# Side-chain preferences of a minibinder against a Nocardia sigma factor

The target is a sigma factor from Nocardia tengchongensis.

Target sequence: MSVRDSGSTAARFEQRRSRLTCQAFRMLGASGEAEDAVQDTWMRLSRTEIDSIRNLDGWLTTTLSRICLDVLRARRIDDRHPLGPGAPDPFPRGCDRFR

Starting binder sequence: SAEARLQAIIDKVRLLIATIEGLSPDTEEDAEELVEELIDYIRDALESNGLADEYEIELEVEIEENEDGLYTIKIDMRVRRLQ

Folding the sequences together gives this model.
């Protein structure tokens, strides 16, 4: 409930959200899936005892990457069936240096 | 063409390797799982693109604990034609 700026879990995640989104987009190539992966990463962080995390940046980027790899693997299974690809998503704003 | 599909896989795998090498997992098990998922992705990508009989992608992996008690992953990729 309380979203306070000084050191809260939510504030610490928000400081990193843009970078995590760019990482997810680089891995997934689709902005909707990238945002979903970042949201899933937040949900996992919010259920974790933050004091048990040795390095928050490491934990976040690792967790995100595991989620993204699961997504990529699920796509490969779907690609074996003739489902047809969707339209390509535009590169997310604020990620230009990761094009 | 088969060569174009292979190059797309290689480019994606290089991106995934670079991403994984930039991570610092908290446990050895998390590091191993990342590597296993990458290997599974490569296998599935080659199979779904009809390339598994023509090409092999091998990974040489090192996982080491660093001074902070986190893990470093180093991955070398080698691509071979099976002809």
């Amino acid at each position: 409930m309380s979203v306070r700026d000084s050191g809260s879990t939510a504030a610490r995640f928000e400081q990193r959200r843009s970078r995590l989104t760019c990482q997810a987009f680089r891995m997934l190539g689709a902005s909707g899936e990238a945002e979903d992966a970042v949201q899933d990463t937040w949900m996992r962080l919010s259920r974790t005892e933050i004091d048990s995390i040795r390095n928050l940046d490491g934990w976040l980027t690792t967790t995100l990457s595991r989620i993204c790899l699961d997504v990529l693997r699920a796509r490969r299974i779907d690609d074996r069936h003739p489902l047809g690809p969707g339209a390509p998503d535009p590169f997310p704003r604020g990620c230009d240096r990761f094009r | 063409s088969a060569e174009a599909r292979l190059q797309a896989i290689i480019d994606k795998v290089r991106l995934l390797i670079a991403t994984i090498e930039g991570l610092s997992p908290d446990t050895e098990e998390d590091a191993e799982e990342l590597v296993e998922e990458l290997i599974d992705y490569i296998r599935d990508a080659l199979e779904s693109n009809g390339l598994a009989d023509e090409y092999e992608i091998e990974l040489e992996v090192e996982i080491e604990e660093n001074e902070d008690g986190l893990y470093t992953i180093k991955i070398d990729m080698r691509v071979r034609r099976l002809q």

All structures and binding outcomes described here come from computation rather than measurement.

## The binder's helices and the loop between them

The first variant combines A18E in binder helix 1 with E37H in helix 2. A18 has no lasting contact with the target, while E37 lies against target L69, close to the like charge of target D70. The pair is predicted to strengthen binding and becomes the running best. E18 forms a salt bridge with target R26, H37 rests on target R66 and L69, and binder D44 gains a salt bridge to target R76. Both the added charge pairing and the relief of repulsion may help, but their effects cannot be separated.

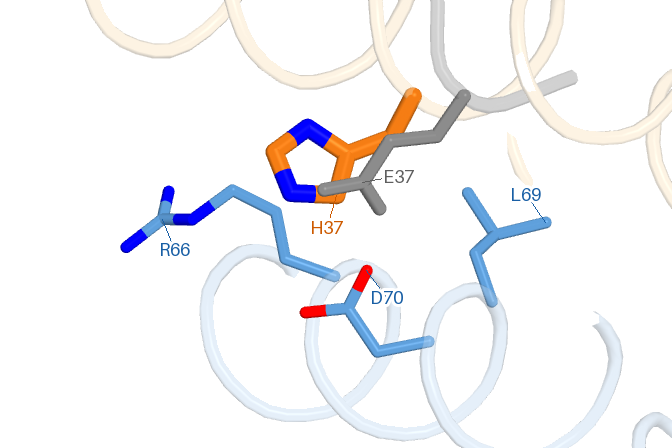
E37H beside target R66, L69 and D70, with the old side chain gray, the new one orange and target residues blue. Only one of the repeated predictions is pictured each time, with dashes for its possible hydrogen bonds; the text follows the consensus of the predictions, so the two can differ.

L23M replaces a binder loop leucine that touches target T61. The variant ranks worse than the running best and is set aside. Methionine lies against target S65 instead, and binder D44 loses contact with target R76. A flexible, largely nonpolar chain may be a poor partner for the serine hydroxyl.

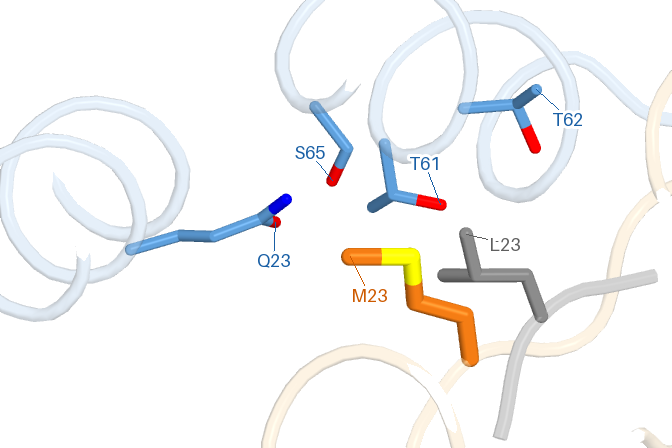
Binder edit L23M with target Q23, T61, T62 and S65.

In helix 2, L34Q alters a leucine seated against target S65 and R66. Computed binding goes down, so leucine stays. The glutamine touches target T62 and hydrogen-bonds to its backbone and to S65, but these bonds probably fail to repay the cost of taking an amide out of water.

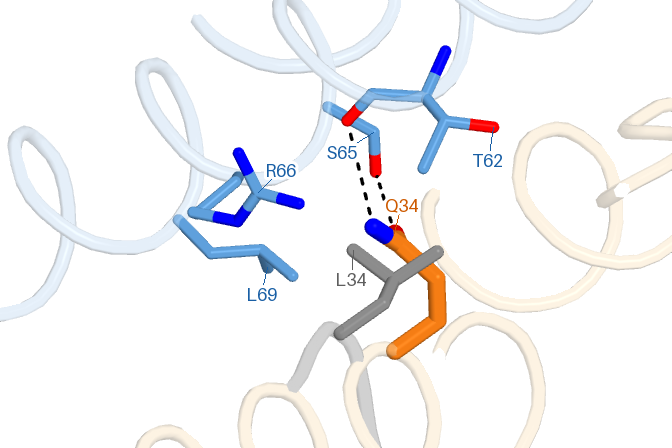
L34Q among target T62, S65, R66 and L69.

D44L and D68N each remove a negative charge from the binder. D44 forms salt bridges with target R73 and R76, and D68 has a backbone hydrogen bond to target R54. Together the edits are computed to be unfavorable, and neither is kept. L44 leans on R73, N68 only grazes R54, and binder D26 picks up a backbone bond to R54. R73 also loses its salt bridge to binder D40 and its contact with binder Y41. This wider disturbance may matter, though either edit could be responsible.

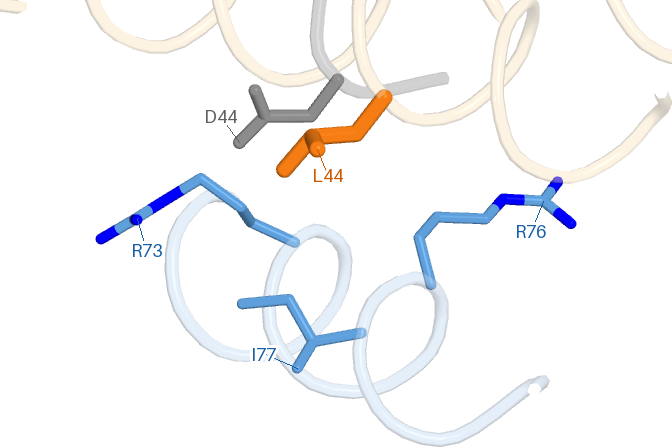
D44L near target R73, R76 and I77.

## Contacts with target R26 and R54

L15F enlarges a helix 1 leucine that rests on target R26. The result is inferior by the score and is dropped. Phenylalanine reaches target M27 as well as R26, while the bridge from binder D44 to target R76 disappears. More nonpolar bulk seems ill suited to this site.

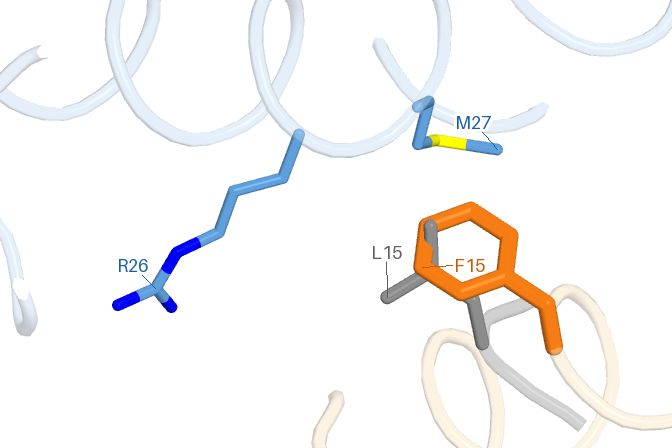
L15F with target R26 and M27.

G69K adds a side chain in binder strand 2, where glycine makes a backbone hydrogen bond to target R54. The ranking is essentially unchanged, and the running best stands. Lysine scarcely meets R54, which suggests that the bond is dispensable.

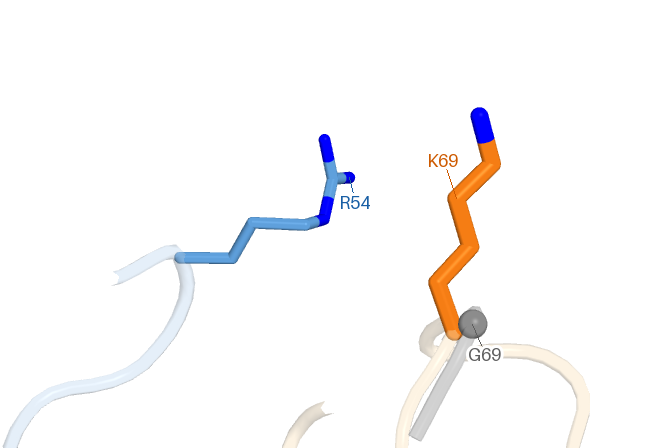
G69K beside target R54.

L15Q puts an amide in place of the binder leucine lying on target R26. Computed binding goes up, and the edit joins the running best. Q15 hydrogen-bonds to the R26 backbone and binder D26 gains contact with target W59, although binder L16 parts from target M27 and binder D44 from target R76. Given the phenylalanine result, a directed polar bond appears more useful here than nonpolar contact.

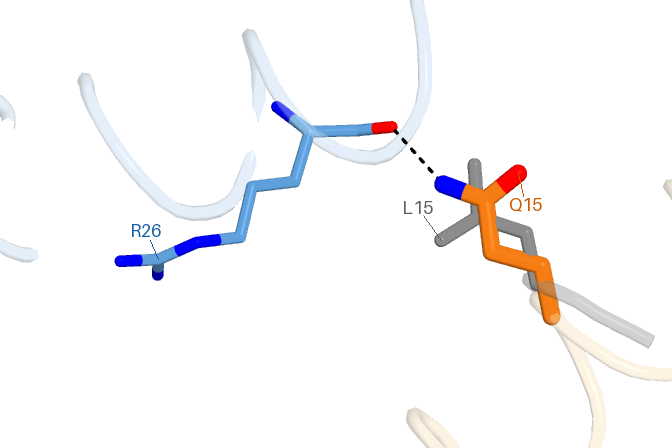
L15Q beside target R26.

## Along the target's helices

E28R and E33K reverse charges in binder helix 2. E28 has no regular target partner, whereas E33 forms a salt bridge with target R66. The variant ranks about level with the running best and is not adopted. R28 likewise finds no partner, K33 hardly reaches R66, and binder P25 leaves target T62. The salt bridge may contribute little, unless the edits offset each other.

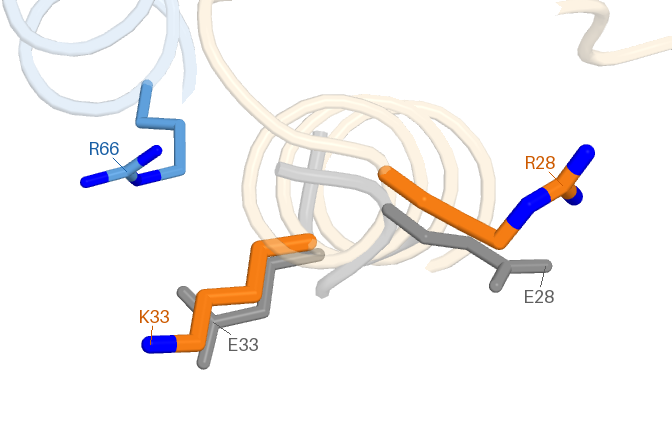
E33K and E28R, shown with target R66.

L16Y and D44Y place a tyrosine in each binder helix. L16 nestles against target L69 and L72, and D44 pairs with target R73. The combination is predicted to weaken binding greatly and is discarded. The binder adopts a different pose, with Y16 on target M27 and Y44 just brushing target L83 and A87. Tyrosine may be too large for the leucine patch, but no variant tests L16Y alone.

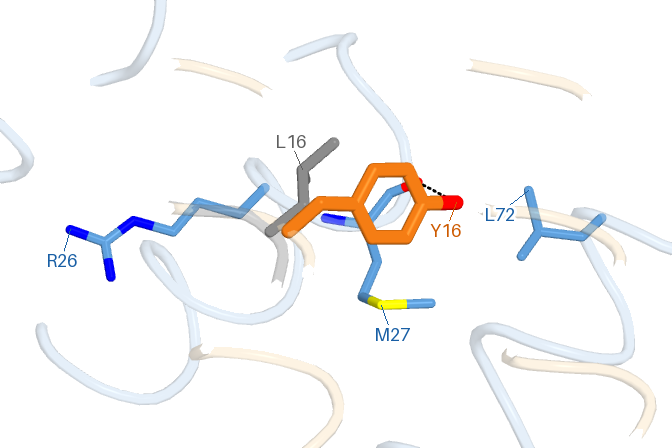
L16Y with target R26, M27 and L72, the old binder overlaid on the new pose.

S24P changes a binder loop serine that has only glancing contact with target G58 and T62. Computed binding holds steady, and serine is retained. Proline settles against G58 while binder P25 loses T62, so one contact may simply be traded for another.

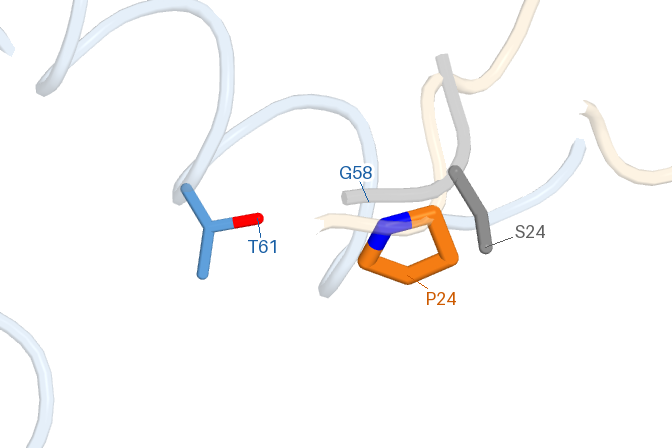
S24P near target G58 and T61.

T19F and I20M alter neighbors in helix 1, where T19 touches target M27 and I20 skims target L69. This variant ranks worse and is not carried forward. F19 spans target R26 and M27, while M20 makes no persistent contact. The ring could crowd the interface, or methionine could disturb the binder's own packing; the contacts do not settle the cause.

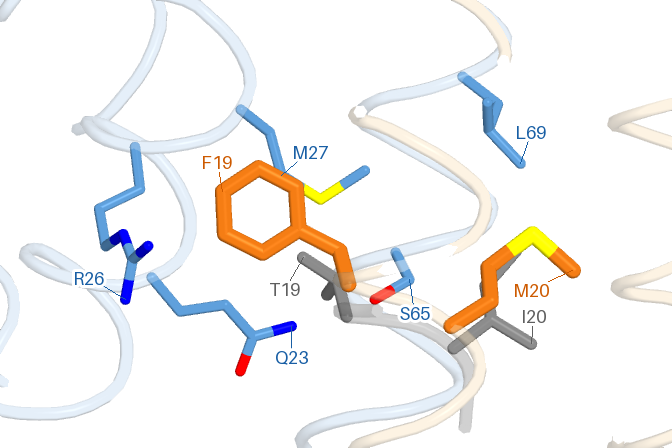
T19F and I20M with target Q23, R26, M27, S65 and L69.

D30W replaces a helix 2 aspartate that is salt-bridged to target R66. The edit is computed to be strongly unfavorable, and aspartate remains. Tryptophan lies on target T62, binder L34 loses contact with R66, and binder D26 loses its hydrogen bond to the backbone of target R54. The large ring probably unsettles its surroundings, which may matter more than the missing salt bridge.

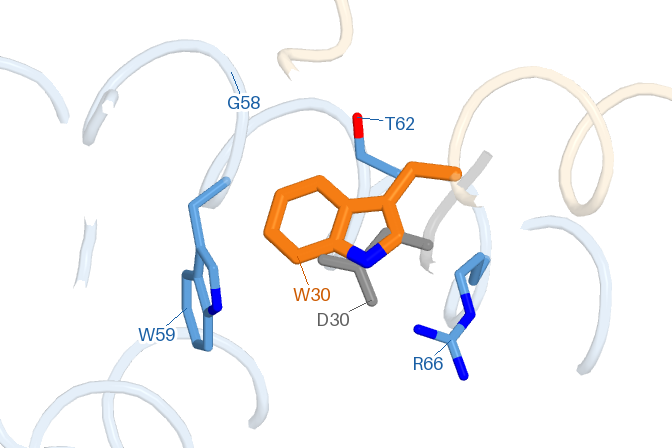
D30W among target G58, W59, T62 and R66.

L23Q exchanges the binder loop leucine on target T61 for glutamine. The variant is superior by the score and becomes the running best. Binder Q23 touches target T61 and T62 and hydrogen-bonds to S65. Binder S24 gains a backbone bond to target N55, binder D26 also meets N55, and binder Y41 reaches target L69, although binder D30 gives up its bridge to target R66. The amide apparently suits these hydroxyl-bearing residues better than leucine or methionine, and may help seat the loop.

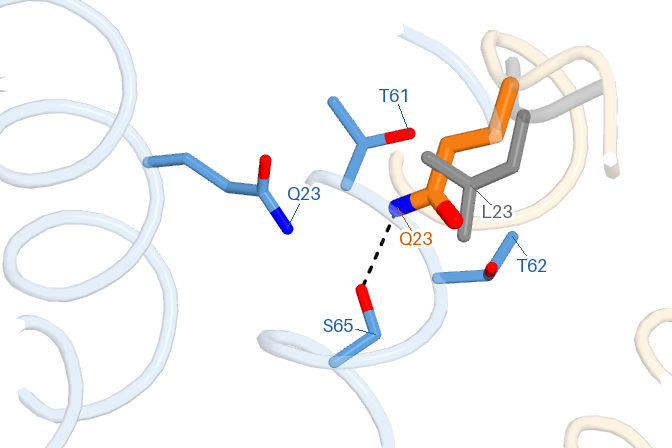
Binder edit L23Q with target Q23, T61, T62 and S65.

## The target surface from L72 to L83

K12I and P25S modify helix 1 and the following loop. Binder K12 hydrogen-bonds to the backbone of target M27 and lies along target L72 and L83, while P25 rests on target T62. Computed binding goes down, so both edits are left behind. I12 keeps only L83, and S25 hydrogen-bonds to T62. The bond from binder S24 to target N55 is lost, as is the contact of binder Y41 with target L69. Losing either the lysine's amine or the proline's rigidity could explain the decline.

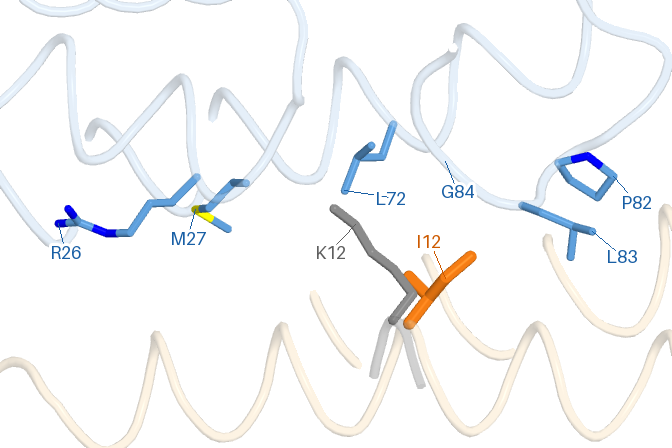
K12I with target R26, M27, L72, P82, L83 and G84.

I9L shifts the branch point of a helix 1 side chain that touches target P82. The ranking barely moves, and isoleucine stays. Leucine has no consistent target contact, suggesting that the interaction with P82 is peripheral.

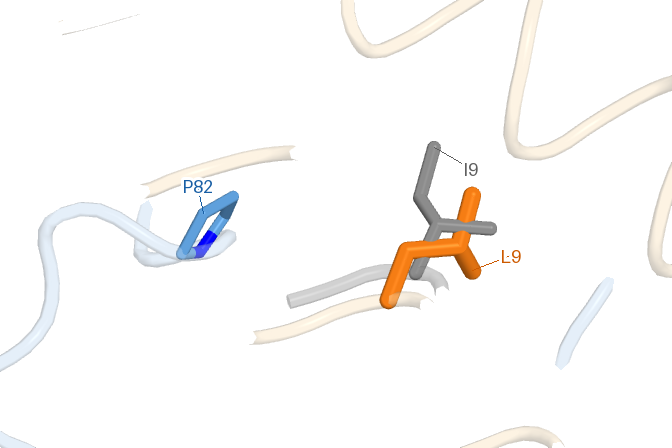
I9L beside target P82.

E33K is next paired with Y41W. Binder E33 lies against target R66 in a salt bridge, and Y41 covers target L69, L72 and R73. The pair is predicted to weaken binding and is not kept. K33 makes only faint contact with R66, while W41 retains the tyrosine's partners and adds target L83. Since E33K was tolerated alongside E28R, tryptophan is the likelier cause, though the background differs and its contacts show no obvious defect.

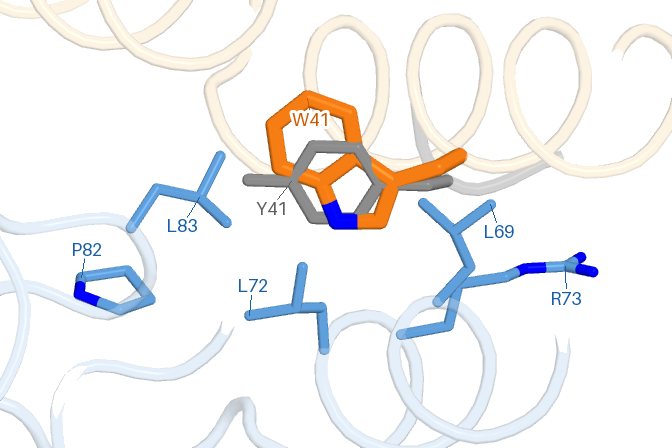
Y41W among target L69, L72, R73, P82 and L83.

D44S shortens and neutralizes the binder aspartate paired with target R73. Computed binding is about the same, leaving the running best in place. Serine still touches R73, so a charge seems unnecessary here, perhaps because binder D40 also pairs with that arginine.

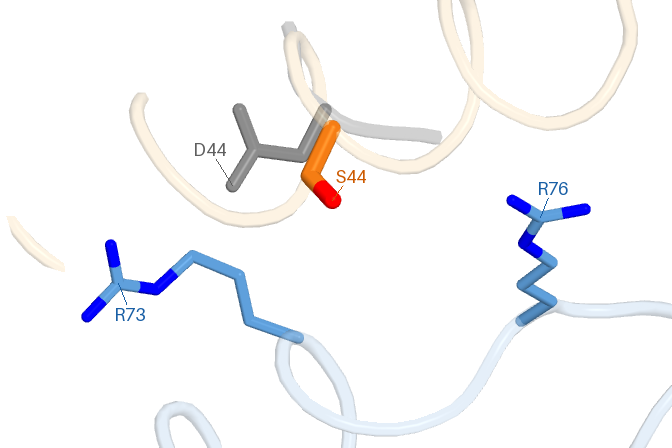
D44S near target R73 and R76.

## The interface as a whole

The best design overall carries A18E, E37H, L15Q and L23Q. It ranks far better than the start, and its interface is predicted with confidence.

Final binder sequence: SAEARLQAIIDKVRQLIETIEGQSPDTEEDAEELVEHLIDYIRDALESNGLADEYEIELEVEIEENEDGLYTIKIDMRVRRLQ

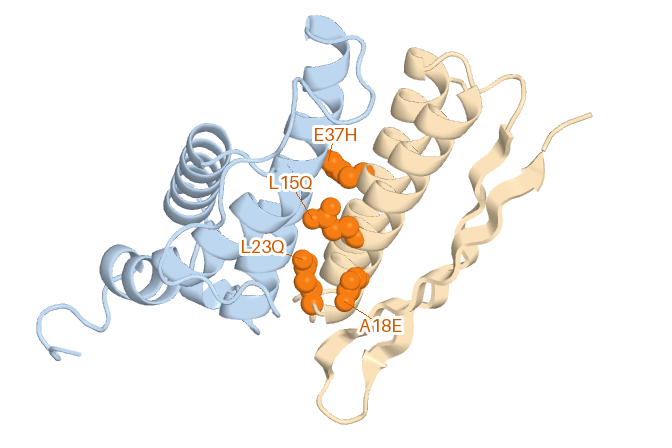
The final complex, with the target pale blue, the binder pale orange and side chains that differ from the start as orange spheres.

The predictions favor a nonpolar center bordered by polar contacts. Binder L16, L38 and Y41 cover the patch around target L69 and L72, and leucine is preferred to glutamine at binder position 34. The clearest gains come from glutamine at binder position 15, bonding to the backbone of target R26, and at position 23, bonding to target S65. Glutamate at 18 and histidine at 37 are favored as a pair, although the E18 salt bridge is not among the final contacts. In the model, binder K12 holds the backbone of target M27, binder S24 and D26 engage the target loop around N55, and binder D40 pairs with target R73.

Binder positions 9, 24, 44 and 69 tolerate the single edits tried there. The predictions argue against phenylalanine at 15, methionine at 23 and especially tryptophan at 30. Larger aromatic residues at 16, 19, 41 and 44 are also suspect, though only as members of paired edits, and K12I with P25S and D44L with D68N are likewise disfavored. On this target, well-placed hydrogen bonds beside intact leucine packing are expected to serve better than added bulk.